# Side-chain substitutions in a minibinder against a PadR family regulator

The target is a PadR family transcriptional regulator from Salinirubellus salinus, and the sequence used may represent one domain of it. The site is a methionine-rich surface formed from helix, strand and loop segments, with polar and charged side chains among the methionines.

Target sequence: MHNLSSFQRDLLITVAGMGPISGTEIKDHIEERWGEEVNHSRLYPNLEDLAMMNLIRINKNTGGRHNHYSVMPMGERNITSYREWESNHLDEEEDAEREENDEIE

Starting design, a 73-residue minibinder: SKNLSKKERKEKRKEALDYLKVRKENASKAISKYKKLLASKDGSAEHKRLIEKYKKLVAQHKKDHPEVWKALQ

This is the structural model for those sequences.
Amino acid sequence: MHNLSSFQRDLLITVAGMGPISGTEIKDHIEERWGEEVNHSRLYPNLEDLAMMNLIRINKNTGGRHNHYSVMPMGERNITSYREWESNHLDEEEDAEREENDEIE
Amino acid sequence: SKNLSKKERKEKRKEALDYLKVRKENASKAISKYKKLLASKDGSAEHKRLIEKYKKLVAQHKKDHPEVWKALQ
């Protein structure tokens, strides 16, 4: 199980939702979301880490100089697992209990 | 699934082989990073943190993808 920083999780979700996507496109999206600049020395080492964790892949562009990033199956499962954890603690568990209580009341 | 056409089965097999290739590449990069860190004589706290990080990463590859691990021996 890989422990992701908040920044890494946002990168992973961005790649999964928008991929295949270039580094500059990822940078623009993340800067908009975070409301601050994201420099190359933060962005690209974290993308490399996600690839070495087998959560994303780096595709060389045949006709260009820019790498493109896309999600790996393990990355999809990591996202799904995290979303299920959120639902169990924030939405799904509470909704089930509330529905039962409403029926009683 | 048994409802897949011959063309669809070939595409699924090709995709699975491509994912296996990528898993091998990702694991090889992690192993290479770990070996380079172990060979370095940098005793800083950051260096020690990176060694532990890549040690865990390599161990996870062995656990999650044993067939990939065997192929890289």

All structures and binding effects described here are computed rather than measured, and may be mistaken.

In helix 1 of the starting binder, D18, Y19 and V22 meet target R57, M72 and P73, while R23 and N26 contact target N54, and K29, A30 and K33 lie along target M52. Binder helix 2 runs past target D49, M52, M53, H2 and M74. Each candidate is made from, and compared with, the current lead, meaning the best design so far.

## Candidate 1: R23H and L57Y

With R23H and L57Y in the binder, predicted binding is greatly reduced. Originally, R23 in helix 1 rests against target N54, and L57 in helix 2 against target M52 and M53. The candidate cannot be placed reliably on the target, so its contacts are unknown and neither new ring can be singled out.

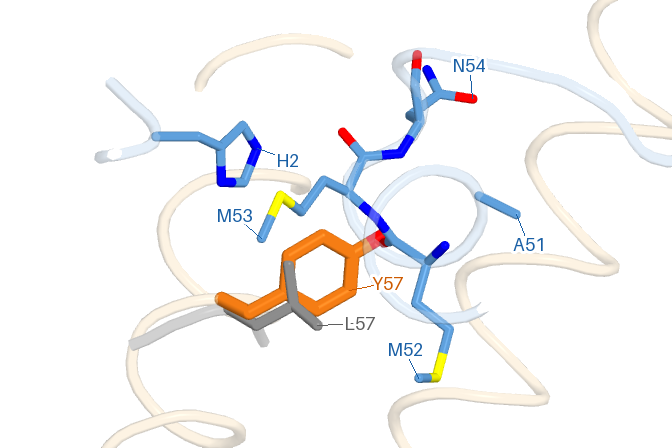
L57Y overlaid on the earlier pose near target H2, M52 and M53, with the old side chain gray, the new one orange and target residues blue. Each close-up shows one of several predicted models, with close polar atoms joined by dashes; only those that persist from model to model count as bonds in the text.

## Candidate 2: R23N and Y54F

Pairing R23N with Y54F has a strongly negative predicted effect. Asparagine shortens the side chain beside target N54. In helix 2, phenylalanine lacks the hydroxyl with which binder Y54 can hydrogen-bond to target D49. Losing that bond is a possible cause, but no dependable pose emerges to distinguish the substitutions.

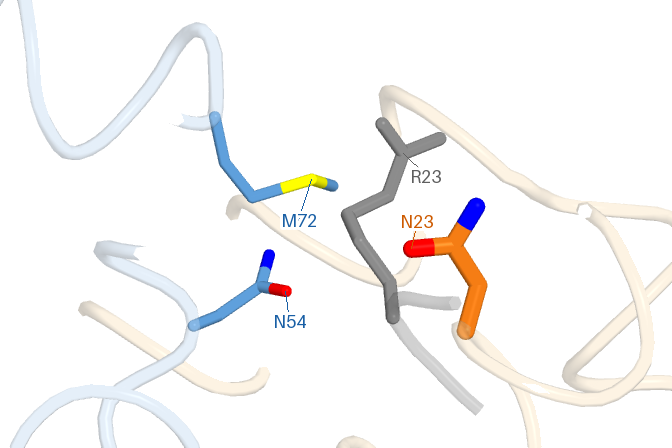
Binder R23N with target N54 and M72.

## Candidate 3: D18K

D18K, in binder helix 1, is inferior by the score. The aspartate forms a salt bridge with target R57, whereas lysine puts a positive charge near that arginine. Exchanging attraction for repulsion probably explains the result, despite a new hydrogen bond from binder H61 to target N54.

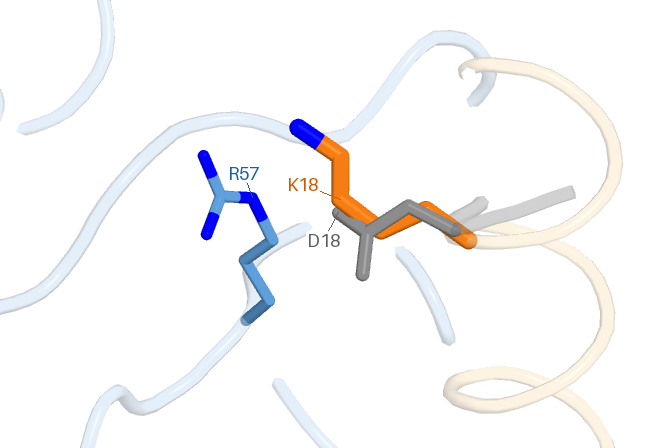
Binder D18K beside target R57.

## Candidate 4: R23T

R23T greatly improves predicted binding, and this candidate becomes the current lead. Arginine only rests against target N54, while threonine keeps that contact and adds a hydrogen bond. Binder N26 also settles against N54. A compact hydroxyl side chain appears to suit this amide, enough to outweigh losing the salt bridge from binder K33 to target E48 and the hydrogen bond from binder H65 to target N54.

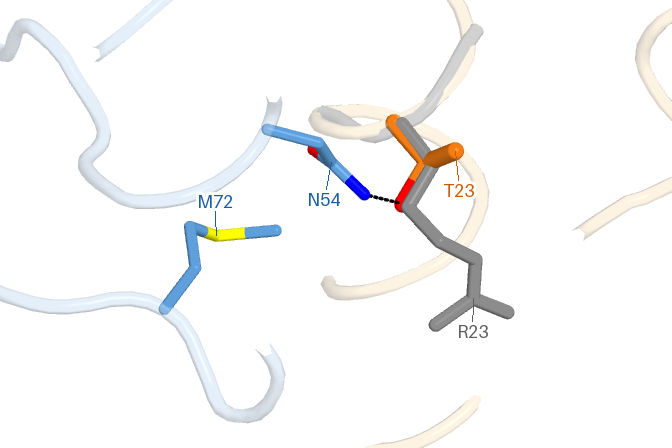
Binder R23T with target N54 and M72.

## Candidate 5: D18P

Added to the R23T design, D18P has a large negative predicted effect. The salt bridge to target R57 disappears, and proline finds no lasting partner. Binder T23 also loses its hydrogen bond to target N54, and binder N26 loses its packing there and its bond to the target I56 backbone. These wider losses suggest that proline, which lacks a backbone amide hydrogen, distorts helix 1.

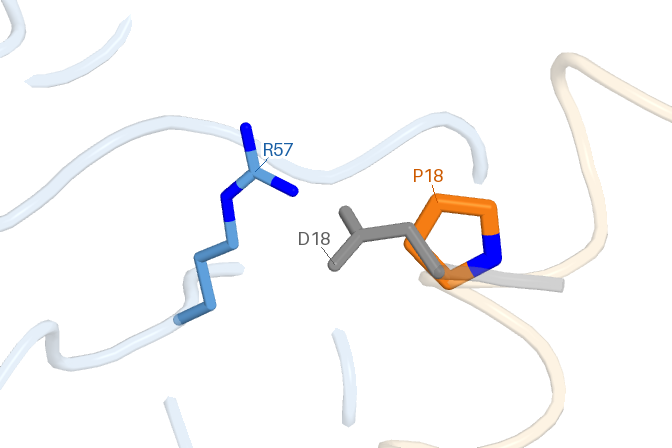
Binder D18P beside target R57.

## Candidate 6: V22I and H61L

The combination of V22I and H61L is superior by the score, and both join R23T in the current lead. In helix 1, isoleucine keeps valine's contacts with target R57 and M72 while offering more nonpolar surface. In helix 2, histidine's contact with target N54 and hydrogen bond to the M52 backbone give way to leucine packing against target M53.

Binder Y54 and L57 gain packing with target D49 and H2, respectively, and binder Q60 bonds to the target M1 backbone. A closer hydrophobic fit is plausible, although the benefit cannot be assigned to either substitution alone.

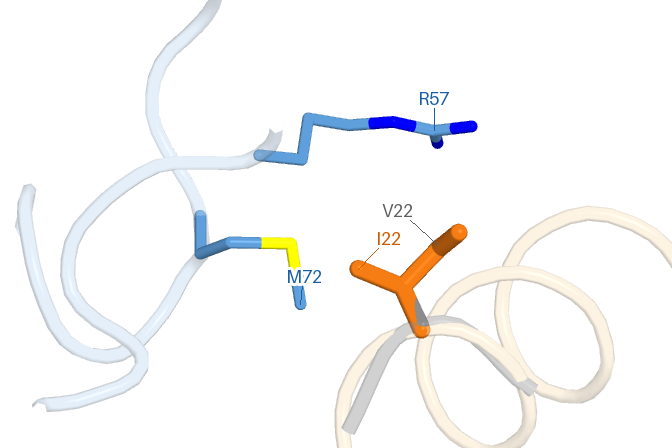
Binder V22I with target R57 and M72.

## Candidate 7: Y19N

Predicted binding is essentially unchanged by Y19N, and the current lead keeps tyrosine. Asparagine at this helix 1 position touches target M72 and P73, as the larger residue does. The aromatic ring therefore seems dispensable for this contact.

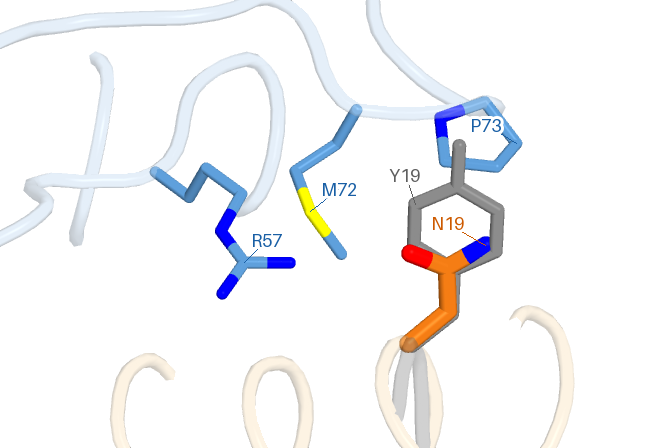
Binder Y19N with target R57, M72 and P73.

## Candidate 8: N26L and K29F

Together, N26L and K29F sharply reduce predicted binding. In the current lead, N26 hydrogen-bonds to target N54 and the backbone of target A51 and I56, while K29 lies against target M52. The candidate adopts a different pose, with L26 on target T14, M18 and H29, and F29 on target H29 and E32. Removing the amide while adding hydrophobic surface to helix 1 may favor this relocation.

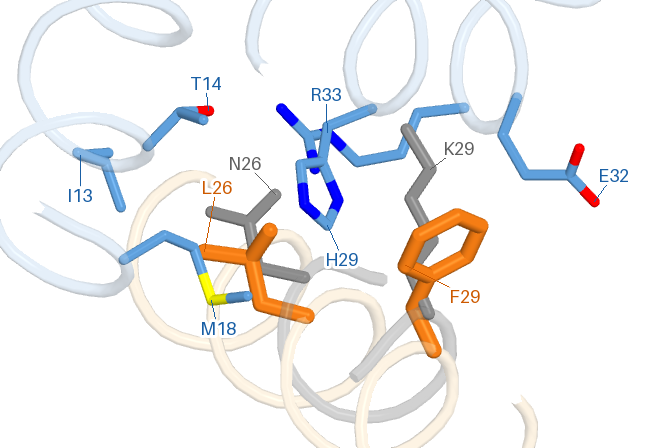
N26L and K29F, with the old binder overlaid on the new pose near target T14, M18, H29 and E32.

## Candidate 9: D64M

D64M, at the end of binder helix 2, is far inferior by the score. Both side chains contact target M74, but packing is lost between binder K33, Y54 and L57 and target M52, D49 and H2, respectively. Although pairing methionines looks chemically reasonable, it may shift how the binder sits across the site.

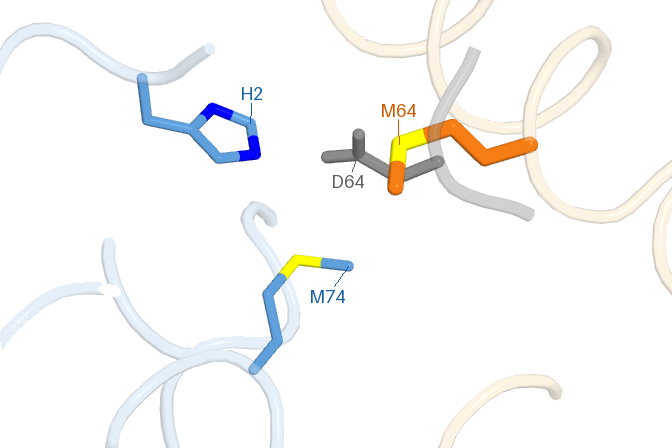
Binder D64M with target H2 and M74.

## Candidate 10: I22K and V58I

The predicted effect of I22K with V58I is strongly negative. Lysine still reaches target R57 and M72 and adds a hydrogen bond to target N59, while binder position 58, in helix 2, has no persistent target contact before or after. Binder Y54 and Q60 lose packing with target D49 and H2, respectively. Positive charge near R57 is a likely liability, though this pair does not isolate it.

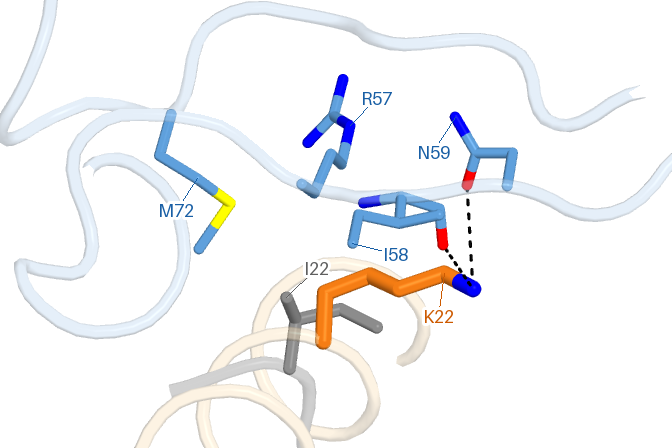
Binder I22K with target R57, I58, N59 and M72.

## Candidate 11: N26M

N26M alone greatly reduces predicted binding. Methionine cannot reproduce the asparagine's hydrogen bonds to target N54 and the A51 and I56 backbone, and the binder's placement becomes uncertain. This suggests that the small amide anchors helix 1 through polar groups that a hydrophobic chain leaves unsatisfied.

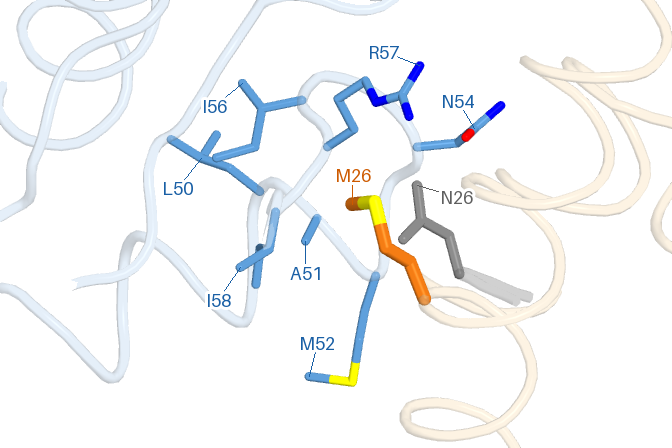
N26M overlaid on the earlier pose near target A51, N54 and I56.

## Candidate 12: K29V

K29V, in binder helix 1, has a negative predicted effect. Valine maintains contact with target M52, and binder K33 regains its salt bridge to target E48. However, binder Y54 loses its hydrogen bond and packing with target D49, and binder N26 its packing with target N54. The short, branched side chain may seat the binder less well around M52 than lysine's long one.

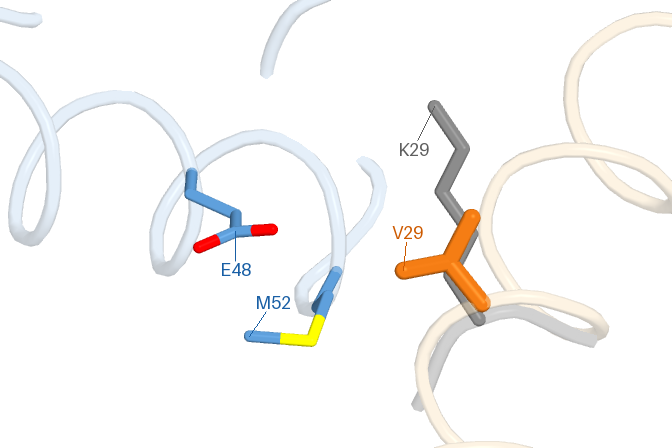
Binder K29V with target E48 and M52.

## Candidate 13: I22Q

By the score, I22Q is far inferior to the current lead. Glutamine remains against target R57 and M72, but binder Y54 and L57 lose their packing with target D49 and H2. Because glutamine is neutral, charge repulsion cannot be the cause. A flexible polar chain probably fits the methionine and the arginine's aliphatic stem less well than isoleucine.

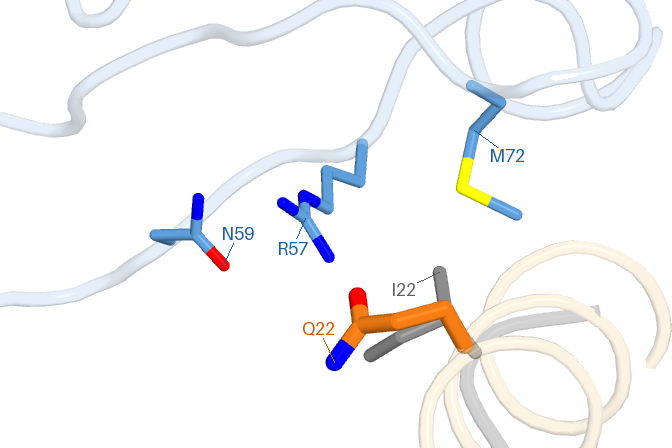
Binder I22Q with target R57, N59 and M72.

## Candidate 14: I22K

On its own, I22K strongly reduces predicted binding, so the decline in candidate 10 does not require V58I. Lysine retains contact with target R57 and M72. The packing lost with glutamine is lost again, along with the bond from binder Q60 to the target M1 backbone. Lysine plausibly combines a poorer nonpolar fit with repulsion from R57.

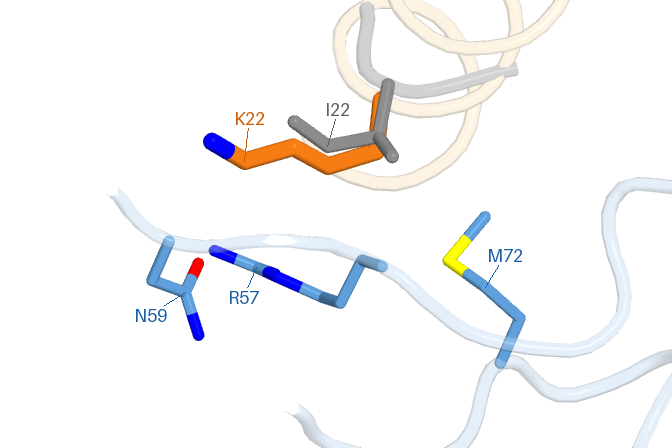
Binder I22K with target R57, N59 and M72.

## Candidate 15: L61K

A large negative predicted effect follows L61K in helix 2. Lysine gives up leucine's packing against target M53 and hydrogen-bonds to the M52 backbone, as the original histidine does. In helix 1, binder D18 loses its salt bridge to target R57, and T23 and N26 lose packing with target N54 and A51. The backbone bond appears to be poor compensation for these losses.

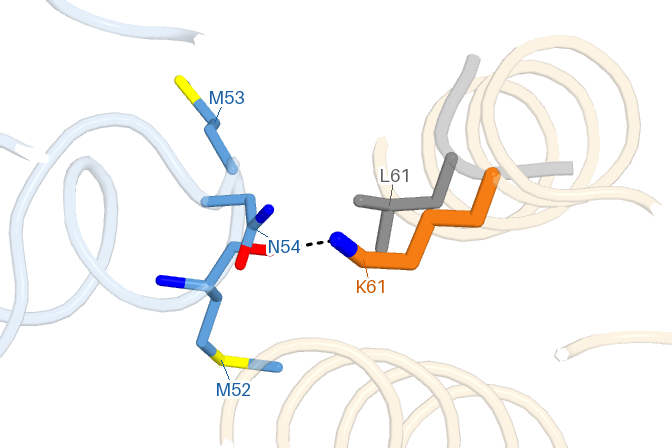
Binder L61K with target M52, M53 and N54.

## Candidate 16: D64S

Predicted binding is reduced with D64S. Serine only grazes target M74, where aspartate sits against it, and binder K33, Y54 and L57 lose the same packing as with D64M. Since both a longer and a shorter neutral residue fall short, aspartate's size or charge may matter, but the contacts do not reveal which.

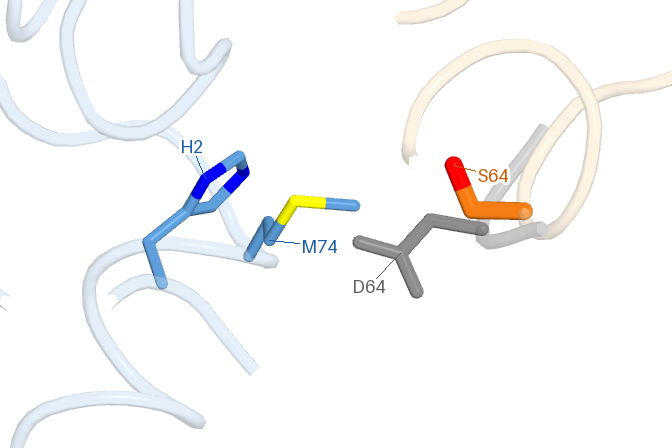
Binder D64S with target H2 and M74.

## Candidate 17: I22T

The I22T candidate is inferior by the score. Threonine keeps contact with target R57 and M72 and gains a hydrogen bond to R57, but that arginine's salt bridge with binder D18 is lost, as is some packing by binder Y54 and L57. Threonine shares isoleucine's β-branching, which may explain why it costs less than glutamine or lysine.

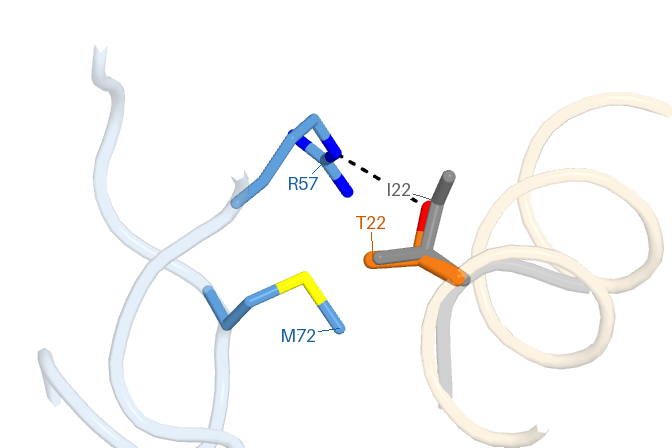
Binder I22T with target R57 and M72.

## Candidate 18: Y54K and D64W

Introducing Y54K and D64W into helix 2 greatly reduces predicted binding. Lysine replaces a tyrosine that lies against target D49 and M52 and hydrogen-bonds to D49, while tryptophan adds bulk at the position facing target M74. Either could disturb the interface, but the modelled pose is too uncertain to tell.

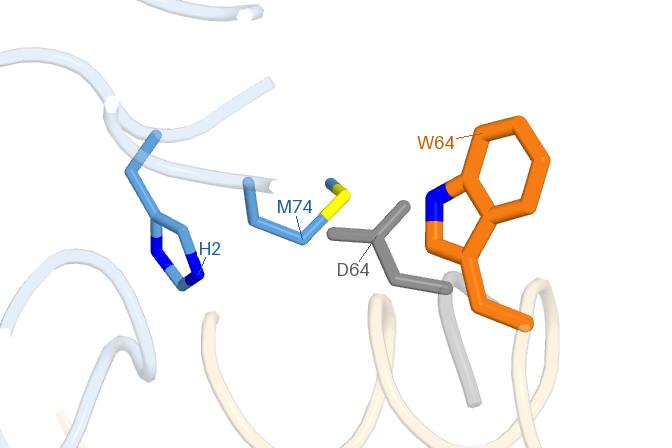
D64W overlaid on the earlier pose near target H2 and M74.

## Candidate 19: N26L and K53H

For N26L with K53H, the predicted effect is strongly negative. Leucine removes the amide that bonds to target A51, N54 and I56, and mostly neutral histidine is an unlikely substitute in the salt bridge from binder K53, in helix 2, to target D49. No reliable pose is found. The result agrees with N26M but leaves the contribution of K53H unresolved.

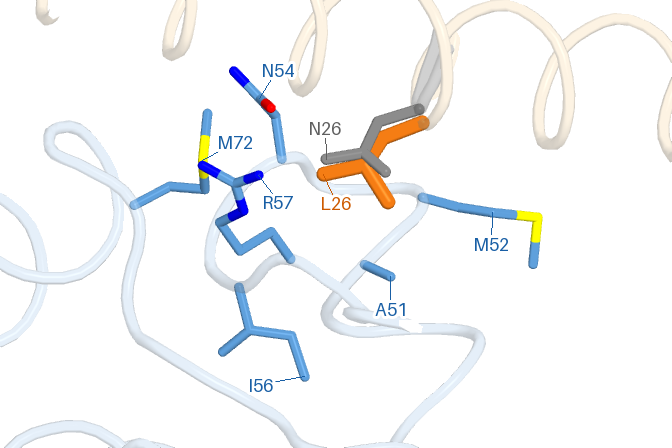
N26L overlaid on the earlier pose near target A51, N54 and I56.

## The final design and what the target favors

The best design overall is candidate 6, which carries V22I, R23T and H61L. It is far superior to the starting design by the score, and its interface is predicted with confidence.

Final sequence: SKNLSKKERKEKRKEALDYLKITKENASKAISKYKKLLASKDGSAEHKRLIEKYKKLVAQLKKDHPEVWKALQ

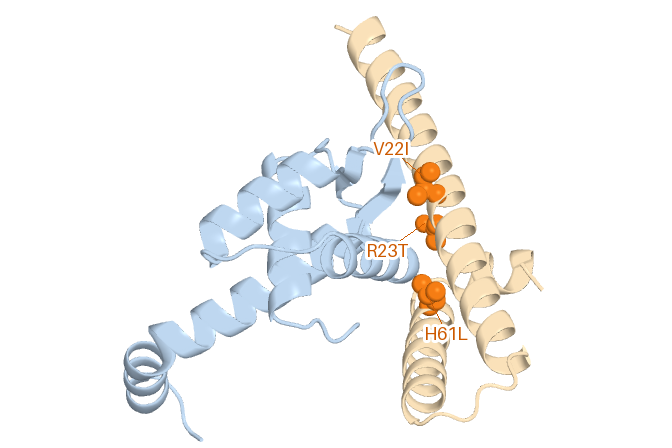
The whole final complex, with the target pale blue, the binder pale orange and side chains that differ from the start as orange spheres.

The predictions favor compact hydrogen-bonding side chains around target N54. Threonine at binder position 23 gives the only large gain, and asparagine at 26 engages both N54 and the nearby target backbone. Every candidate that makes position 26 hydrophobic has greatly reduced predicted binding. Binder H65 also bonds to N54 in the final model.

Around this polar center, the predictions favor nonpolar contact with the target's methionines: binder I22 against M72, L61 against M53, and Y54, L57 and the long chain of K29 against M52. The benefit of I22 and L61 over the starting residues is seen only as a pair. Aspartate is preferred at binder position 18, opposite target R57, and at 64, beside target M74, while position 19 accepts tyrosine or asparagine. Binder K53 and Y54 engage target D49, although neither is varied alone.

The changes to avoid, according to the predictions, are lysine or proline at binder position 18, polar or charged residues at 22, hydrophobic residues at 26, valine at 29, lysine at 61, and methionine or serine at 64. A new hydrogen bond does not by itself improve predicted binding, and at positions 22 and 61 the predictions favor keeping branched hydrophobic side chains.